ThiS, a small sulfur carrier protein, poses a problem of mixed chemistry at this site. Hydrophobic side chains from a helix, strands and a loop lie among acids, amides and lysines, so an antibody has to cover the nonpolar surface without leaving polar groups stranded. All structures and outcomes here are computed, and every effect on binding is a prediction.

The target sequence: MIAIKVNQEDHHILENITLQEFVENLKIQTNGIAIAINNTVVKKTDWSSRLLQNNDDILIIKSTQGG

The starting Fv: VH: EVQLVESGPGLVQPSQSLSITCTVSGFSSSLDAVHWVRQSPGKGLEWLGVILFLDWKYYNAAFISRLSITKDNSKSQVFFKMNSLQPNDTAVYYCDRRDISPGGKRYWGQGTLVTVSA VL: DVLMTQSPLSLPVSLGDQASISCRSSQTLPDSNGGSFLEWYLQKPGQSPKLLIYKANNKFYGVPDRFSGSGSGTDFTLKISRVEAEDLGVYYCFQSSQNTGTFGGGTKLEIK

Backbone model:
Amino acid sequence: MIAIKVNQEDHHILENITLQEFVENLKIQTNGIAIAINNTVVKKTDWSSRLLQNNDDILIIKSTQGG
Amino acid sequence: EVQLVESGPGLVQPSQSLSITCTVSGFSSSLDAVHWVRQSPGKGLEWLGVILFLDWKYYNAAFISRLSITKDNSKSQVFFKMNSLQPNDTAVYYCDRRDISPGGKRYWGQGTLVTVSA
Amino acid sequence: DVLMTQSPLSLPVSLGDQASISCRSSQTLPDSNGGSFLEWYLQKPGQSPKLLIYKANNKFYGVPDRFSGSGSGTDFTLKISRVEAEDLGVYYCFQSSQNTGTFGGGTKLEIK
Repeated sequence: MIAIKVNQEDHHILENITLQEFVENLKIQTNGIAIAINNTVVKKTDWSSRLLQNNDDILIIKSTQGG
Repeated sequence: EVQLVESGPGLVQPSQSLSITCTVSGFSSSLDAVHWVRQSPGKGLEWLGVILFLDWKYYNAAFISRLSITKDNSKSQVFFKMNSLQPNDTAVYYCDRRDISPGGKRYWGQGTLVTVSA
Repeated sequence: DVLMTQSPLSLPVSLGDQASISCRSSQTLPDSNGGSFLEWYLQKPGQSPKLLIYKANNKFYGVPDRFSGSGSGTDFTLKISRVEAEDLGVYYCFQSSQNTGTFGGGTKLEIK
């Protein structure tokens, strides 16, 4: 288990989870979102290779609002 | 302990709108999904829709023209609104909160009966 | 829309019997992170549904070992190795691919 922060909320997740896998568990549409880890934007092409680490500070931003 | 309570009107006249509030007491996370499900008397479960993280919403296609789900995270409330009710919309309406955590916990409300008079 | 077809609609058993309930989807359910987004619920009279199995074959917290789920693609099965009185009620499968959901029609597990 590792500790991460997502949009200022603390969470505990299994080790060896990629950012792509984490986002898939949220079940939101990935078009129109941007993600930063530790204040650095992670390009969508890098989500599958970015392994989440203990104390990662993750910010997920929606660029459009759905109804 | 996390609890969900549906608060609805009980009785609704035909063609009126239904509003139900699902209130989460105890711990709640903005990452959690809240699903809405109904069950007509003597029938099976019917999925109506979901509101997700960042207010993404998905609705059952049969209900999309008359259903609206919204939330207020500061109050830990999710709002269900359905327009143009008819007698066959009589059902017990449930909210179902799903944790994002691995093996995610599920919290169902007790359900609220909504009767649409004939 | 994904349709879920459960069979049988009614399953009469004696206590101690093995029970098997089938659920079939109209479309292949994608396998993601070790399982399809397919769940099994039990609803007892007067109660909210209770989750038994998630991602096709994972037992939910507190669910007895006599329950098991299996299947992939379009065919999914819930098995109860030895039915107890507390297992009686209506069982539903549920799919949630791409965040839209569909319940099966239900299977009533009841005493012969």

Numbering runs sequentially along each chain. Antibody residues are marked VH or VL, and unmarked residues are the target's. At the start, VH CDR-H1 meets Val6, Glu9 and His11, CDR-H2 covers Leu26 through Gln29 plus Ile60 and Lys62, and CDR-H3 rests on Asn25 and Leu26. VL reaches Glu21 and Lys27. Each mutant is made from and compared with the best design so far, the incumbent.

The first mutant combines VH Trp56Glu, VH Arg98Glu and VL Lys59Arg. The CDR-H2 tryptophan lies against Ile28, Gln29 and Lys62, while the other two have no steady contact. This mutant is predicted to bind more tightly than the start, and it becomes the incumbent. VH Glu56 still touches Ile28 and Gln29 and hydrogen-bonds to the Gln29 backbone, VH Glu98 forms a salt bridge with Lys27, and VL Arg59 stays clear. Acids plausibly suit this lysine-flanked loop, though no change is isolated.

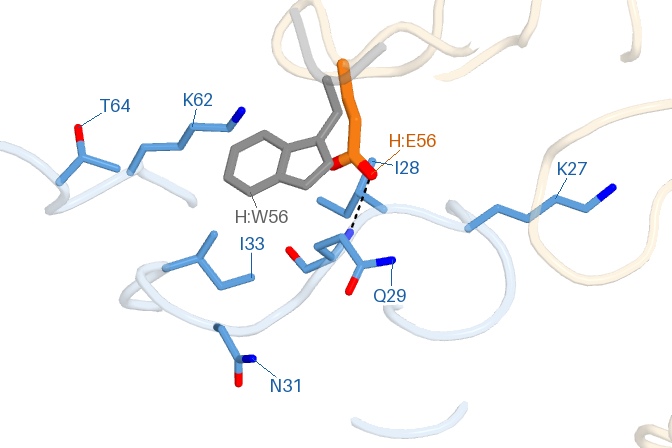
VH Trp56Glu near Ile28, Gln29 and Lys62, with the old side chain gray, the new one orange and target residues blue. Dashes in these pictures mark polar contacts in a single prediction; only those that persist from model to model count as bonds in the text.

VH Gly103Leu adds a side chain at a CDR-H3 position with no steady contact. Predicted binding is about the same, and the incumbent stays. The leucine reaches Asn25, but a nonpolar touch on a polar amide probably earns little.

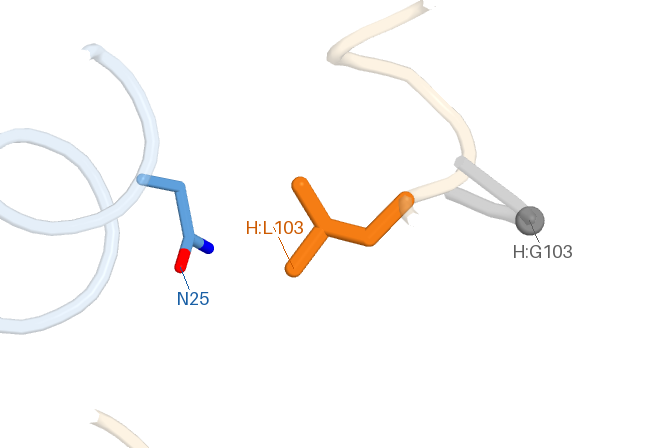
VH Gly103Leu beside Asn25, with the old binder laid onto the new pose.

Next come VH Ser30Tyr, Glu56Trp and Ile100Val. The serine hydrogen-bonds to Glu9, the glutamate holds Ile28 and Gln29, and the isoleucine grazes Asn25 and Leu26. The modelled interface is likely poorer, so none is kept. VH Tyr30 leans on Glu9 and bonds through its backbone, VH Val100 settles against Asn25 and Leu26, and VH Trp56 covers more surface but lacks the bond to Gln29. The added bulk may not repay the altered polar contacts.

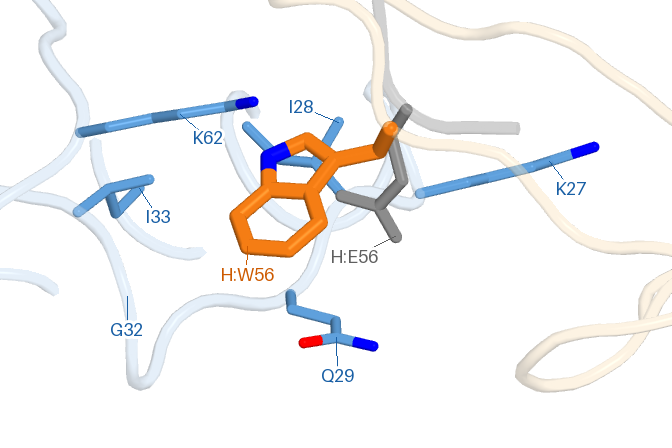
VH Glu56Trp among Ile28, Gln29, Gly32 and Lys62.

VL Asp31Asn neutralizes a CDR-L1 residue with no steady hold on the target. The complex is expected to be about as stable as before, and the change is set aside. The asparagine makes no contact either, so this charge seems to matter little.

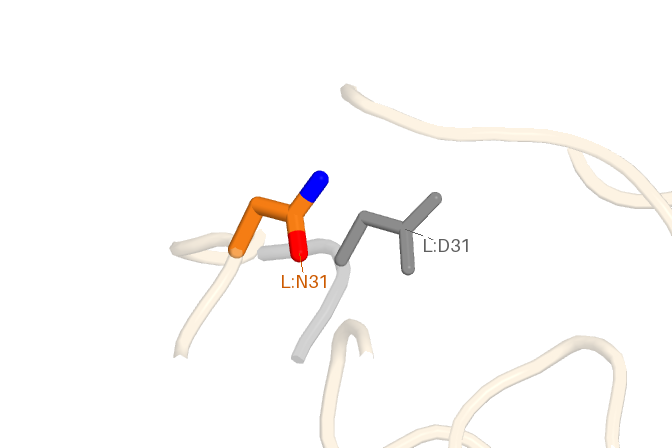
VL Asp31Asn, with no target residue close enough to draw.

VH Leu31Tyr, Phe53Leu and Leu54Ile alter three hydrophobic contacts. VH Leu31 sits against His11, Phe22 and Leu26, VH Phe53 against Leu26, Ile28 and Ile60, and VH Leu54 against Lys62. The prediction is far weaker binding, and the incumbent stands. No reliable pose emerges, so one can only infer that this patch depends on shape as well as hydrophobicity.

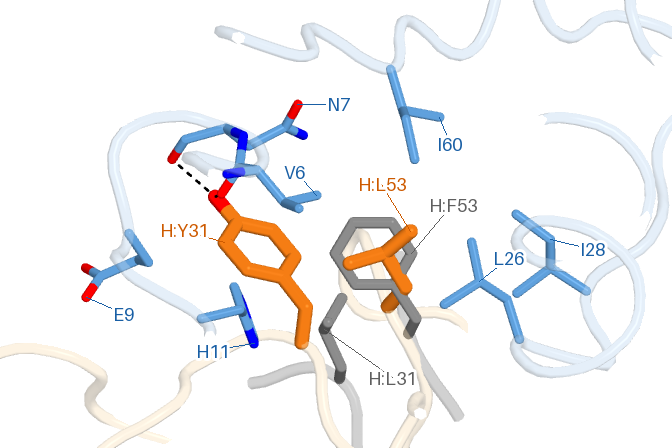
VH Phe53Leu and Leu31Tyr near Val6, His11, Leu26, Ile28 and Ile60.

VH Leu31Pro and Phe53Tyr revisit two of those positions, together with VH Ser101Lys, where the serine has no steady partner. With these changes, predicted affinity falls steeply and the mutant is dropped. Its placement is uncertain. Proline could distort CDR-H1 and a hydroxyl could sit badly among nonpolar residues, but the three effects cannot be separated.

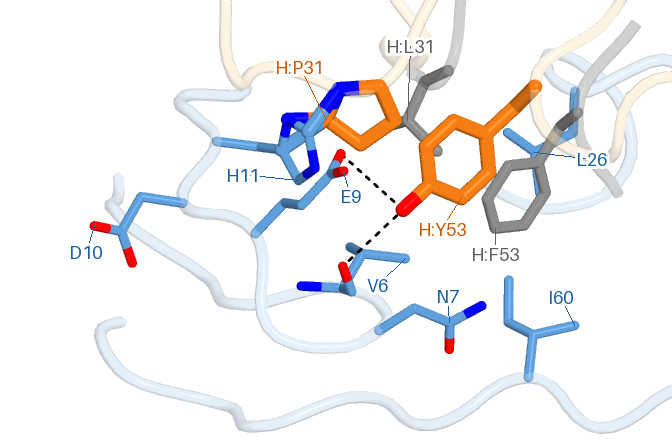
VH Phe53Tyr and Leu31Pro near Val6, His11, Leu26 and Ile60.

Another mutant carries VH Glu56Ile, Lys57Ser and Ile100Leu. The glutamate contacts Ile28 and Gln29, the lysine has no steady contact, and the isoleucine brushes Asn25 and Leu26. The mutant is expected to bind about as tightly as the incumbent, which remains. VH Ile56 meets Ile28 and Lys62, VH Leu100 meets Leu26 and Lys27, and VH Ser57 stays free. VH Tyr58 takes over the bond to the Gln29 backbone, perhaps compensating for the missing glutamate.

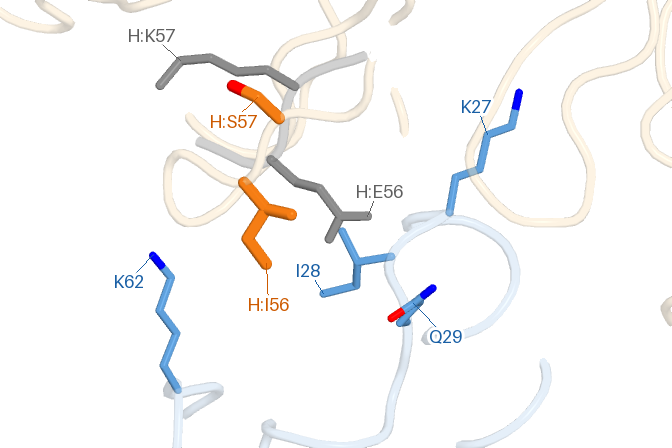
VH Glu56Ile and Lys57Ser beside Ile28, Gln29 and Lys62.

VH Leu31Tyr now appears alone, replacing the leucine that touches His11, Phe22 and Leu26. It is predicted to weaken binding and is not adopted. The model cannot place this mutant with confidence, and a likely explanation is that the ring does not fit where leucine does. The computed loss is smaller than in the earlier triple, suggesting that the CDR-H2 changes there add a cost.

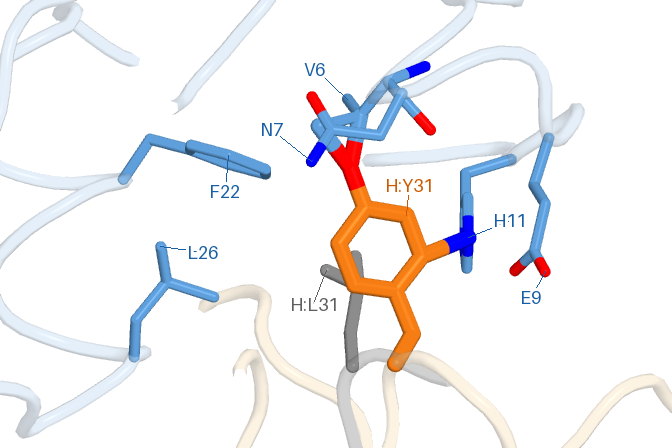
VH Leu31Tyr near Val6, His11, Phe22 and Leu26.

VH Leu31Asn, Glu56Thr and Ile100Tyr change that leucine, the glutamate at Ile28 and Gln29, and the isoleucine skimming Asn25 and Leu26. The computed interface is much poorer, and the incumbent holds. There is no dependable pose to read. Asparagine is near leucine in size but polar, which may suit Phe22 and Leu26 badly, though its companions could also be responsible.

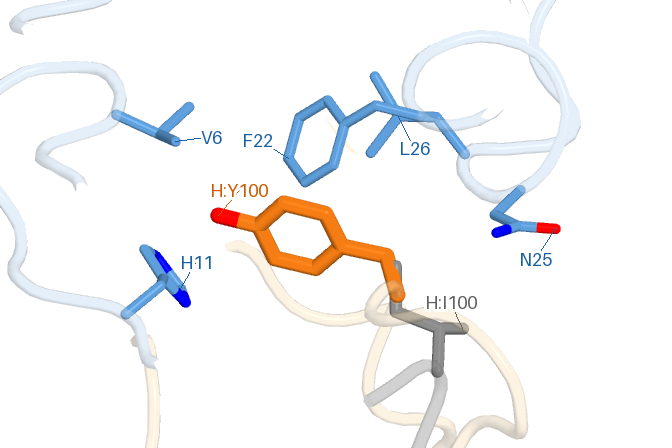
VH Ile100Tyr near Phe22, Asn25 and Leu26.

VH Pro102Ile replaces a CDR-H3 proline resting on Leu14. With it, the complex is expected to be far more stable, and this mutant becomes the incumbent. The isoleucine only grazes Leu14 and Asn25, so its own contacts hardly explain the gain. Around it, VH Ser101 now bonds to the Leu14 backbone, VH Ile100 presses on Asn25, and VH Glu98 lies against Lys27. Removing proline's backbone constraint probably lets the loop seat better.

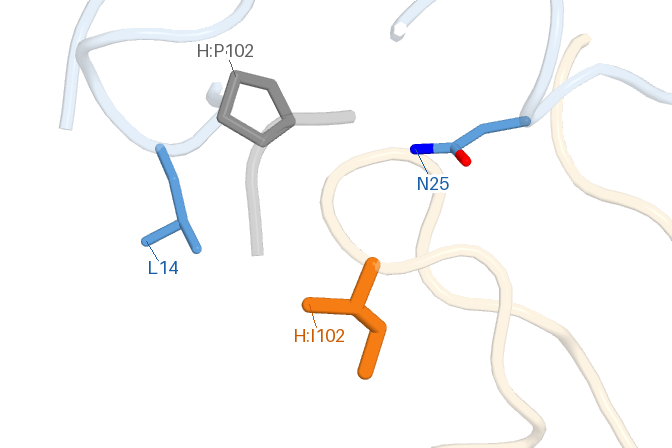
VH Pro102Ile near Leu14 and Asn25, with the old binder laid onto the new pose.

VH Gly103Leu returns on this background, where the glycine backbone hydrogen-bonds to Lys27. This time the prediction is weaker binding, and glycine stays. The leucine again touches Asn25, but the bond to Lys27 disappears, as do the VH Ile100 contact with Phe22 and its backbone bond to Asn25. A side chain tolerated earlier seems to disturb the loop in its new seating.

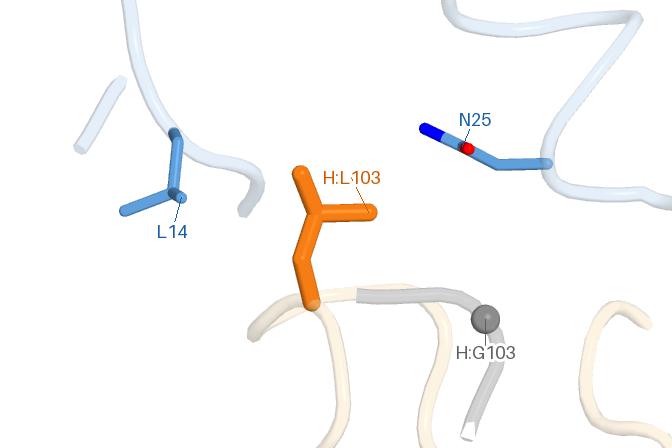
VH Gly103Leu near Leu14 and Asn25, with the old binder laid onto the new pose.

VH Leu54Trp enlarges the CDR-H2 residue that lies on Lys62. Modelled affinity drops sharply, and the change is discarded. The tryptophan touches Ile28, Ile33, Ile60, Ile61 and Lys62, a broad footprint that does not explain the loss. The large ring may fit only with strain.

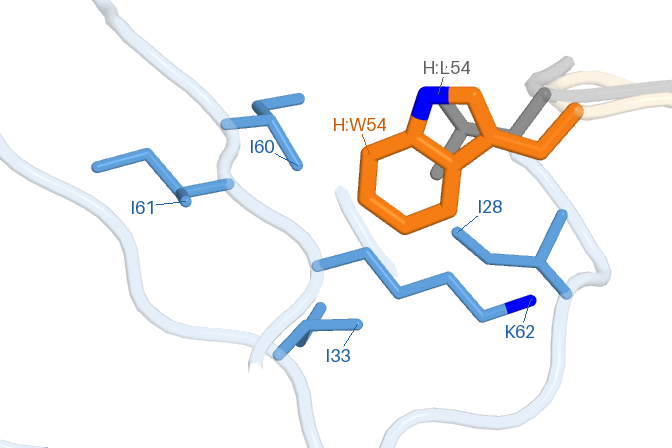
VH Leu54Trp among Ile28, Ile33, Ile60, Ile61 and Lys62.

VH Leu54Arg and Glu56Gln come with VL Phe37Ile. The leucine contacts Lys62, the glutamate Ile28 and Gln29, and the CDR-L1 phenylalanine Glu24, Asn25 and Lys27. This mutant is predicted to bind far less tightly, leaving the incumbent in place. VH Arg54 scarcely reaches Ile60 and Lys62, while VH Gln56 and VL Ile37 lose steady contact. Extra positive charge near Lys62 and the missing ring over the helix end are both plausible causes.

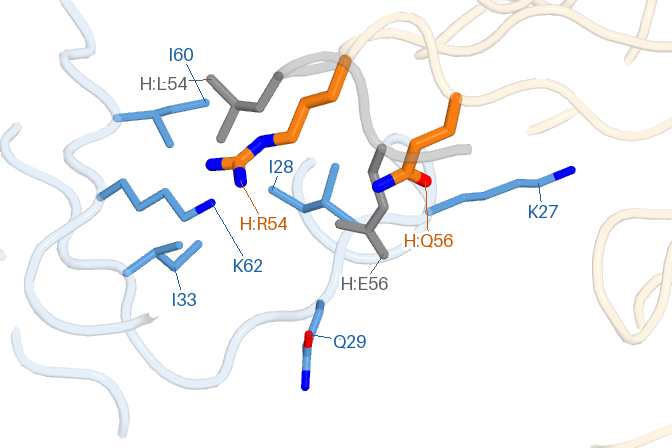
VH Leu54Arg and Glu56Gln near Ile28, Gln29, Ile60 and Lys62.

VH Glu56Leu, VL Lys55Asn and VL Ser96Asp replace residues that hydrogen-bond to the Gln29 backbone, Asn25 and Lys27, respectively. Together they are predicted to make binding much worse, and none is retained. No trustworthy pose results. Disturbing several polar anchors at once may be too much, even with an acid offered to Lys27.

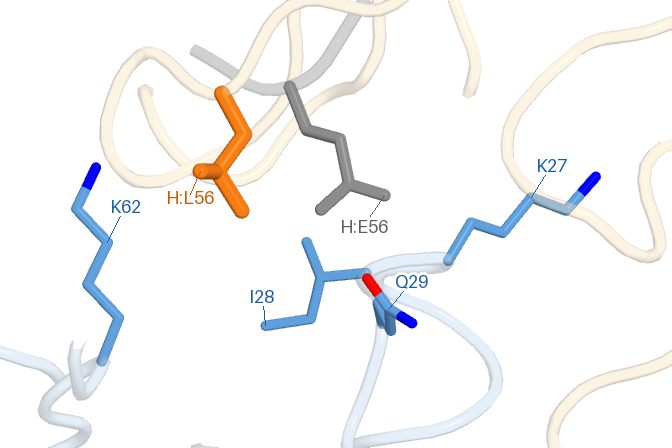
VH Glu56Leu near Lys27, Ile28, Gln29 and Lys62.

VH Leu54Val, Glu98Asp and Gly103Ser alter the contact with Lys62, the salt bridge to Lys27 and the glycine bonded to that same lysine. The modelled interface is likely far poorer, so the incumbent continues. The pose is unresolved. Aspartate may fall short of Lys27, or serine may disturb CDR-H3, but neither can be singled out from the valine.

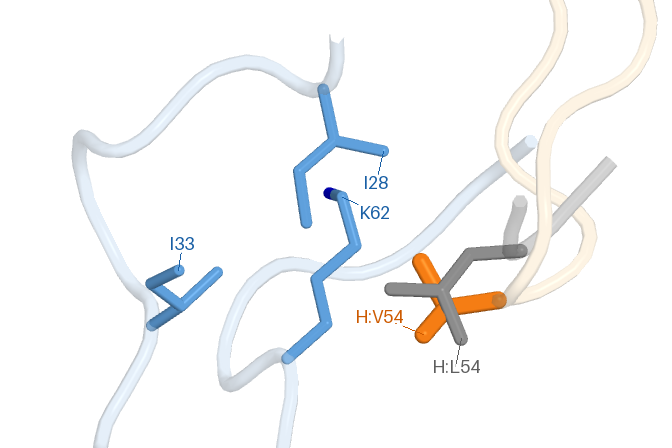
VH Leu54Val near Ile28, Ile33 and Lys62.

VH Ala33Pro and Ile100Val are joined by VL Asn33Val. The alanine has no steady contact, the isoleucine touches Phe22, Asn25 and Leu26, and the asparagine touches Glu21 and bonds through its backbone to Glu24. The complex is expected to be more stable, and all three pass into a new incumbent. VH Pro33 brushes Asn25 and Leu26, and VH Val100 preserves its predecessor's contacts. VL Val33 keeps the backbone bond and lies against both glutamates, while VL Lys55 gains a salt bridge to Glu21. A closer fit along the helix is a plausible shared effect.

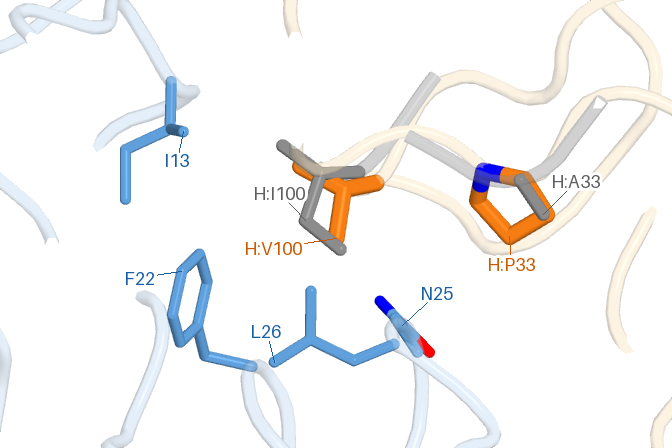
VH Ile100Val and Ala33Pro near Phe22, Asn25 and Leu26.

VH Leu54Glu, VH Ile102Leu and VL Ser96Thr change residues that respectively rest on Lys62, graze Leu14 and Asn25, and bond to Lys27. Predicted affinity is roughly preserved, and the incumbent stays. VH Glu54 bonds to Asn7 instead of pairing with Lys62, VH Leu102 lightly touches Met1 and Leu14, and VL Thr96 keeps the Lys27 bond. Hydrogen bonds to His11 and Gln29 are lost elsewhere, so gains and losses may cancel.

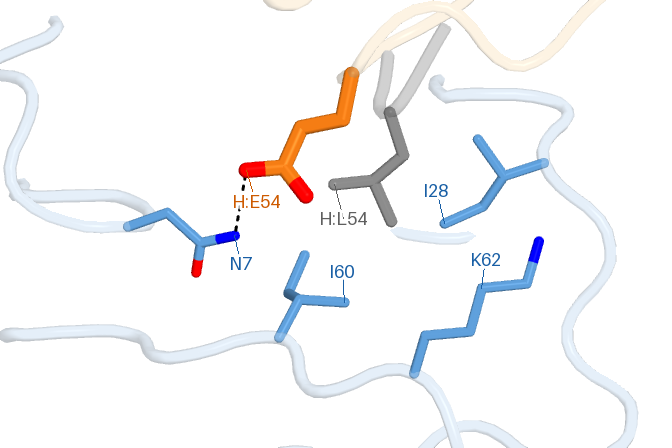
VH Leu54Glu near Asn7, Ile28, Ile60 and Lys62.

The best design overall carries VH Ala33Pro, Trp56Glu, Arg98Glu, Ile100Val and Pro102Ile, with VL Asn33Val and Lys59Arg. It is predicted to bind far better than the start, with a confidently modelled interface.

Its sequence: VH: EVQLVESGPGLVQPSQSLSITCTVSGFSSSLDPVHWVRQSPGKGLEWLGVILFLDEKYYNAAFISRLSITKDNSKSQVFFKMNSLQPNDTAVYYCDREDVSIGGKRYWGQGTLVTVSA VL: DVLMTQSPLSLPVSLGDQASISCRSSQTLPDSVGGSFLEWYLQKPGQSPKLLIYKANNRFYGVPDRFSGSGSGTDFTLKISRVEAEDLGVYYCFQSSQNTGTFGGGTKLEIK

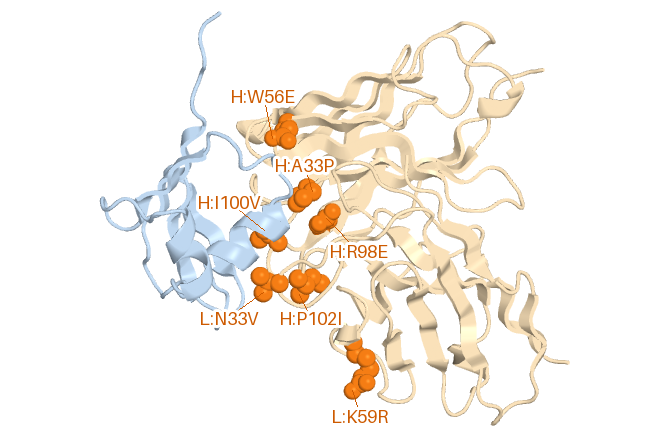
The whole final complex, with the target pale blue, the binder pale orange and side chains that differ from the start as orange spheres.

The predictions favor a well-fitted hydrophobic center over Val6, Phe22, Leu26, Ile28 and Ile60, supplied by VH Leu31, Leu52, Phe53 and a medium aliphatic residue at VH 100. The evidence for keeping VH Phe53 comes only from combined changes, as it does for the VL Phe37 ring. Around that center, the predictions favor VH Glu98 and a small hydroxyl at VL 96 for Lys27, and VL Lys55 for Glu21 and Asn25. VH Glu56 serves Gln29 and, in the final model, Lys62, although isoleucine is tolerated there in one combination.

In CDR-H3 the predictions favor isoleucine over proline at VH 102, the clearest single gain, with glycine at VH 103 so the backbone can bond to the target. They disfavor tyrosine at VH 31, tryptophan at VH 54 and leucine at VH 103 once the loop is seated. On this target, touching more residues does not by itself predict tighter binding.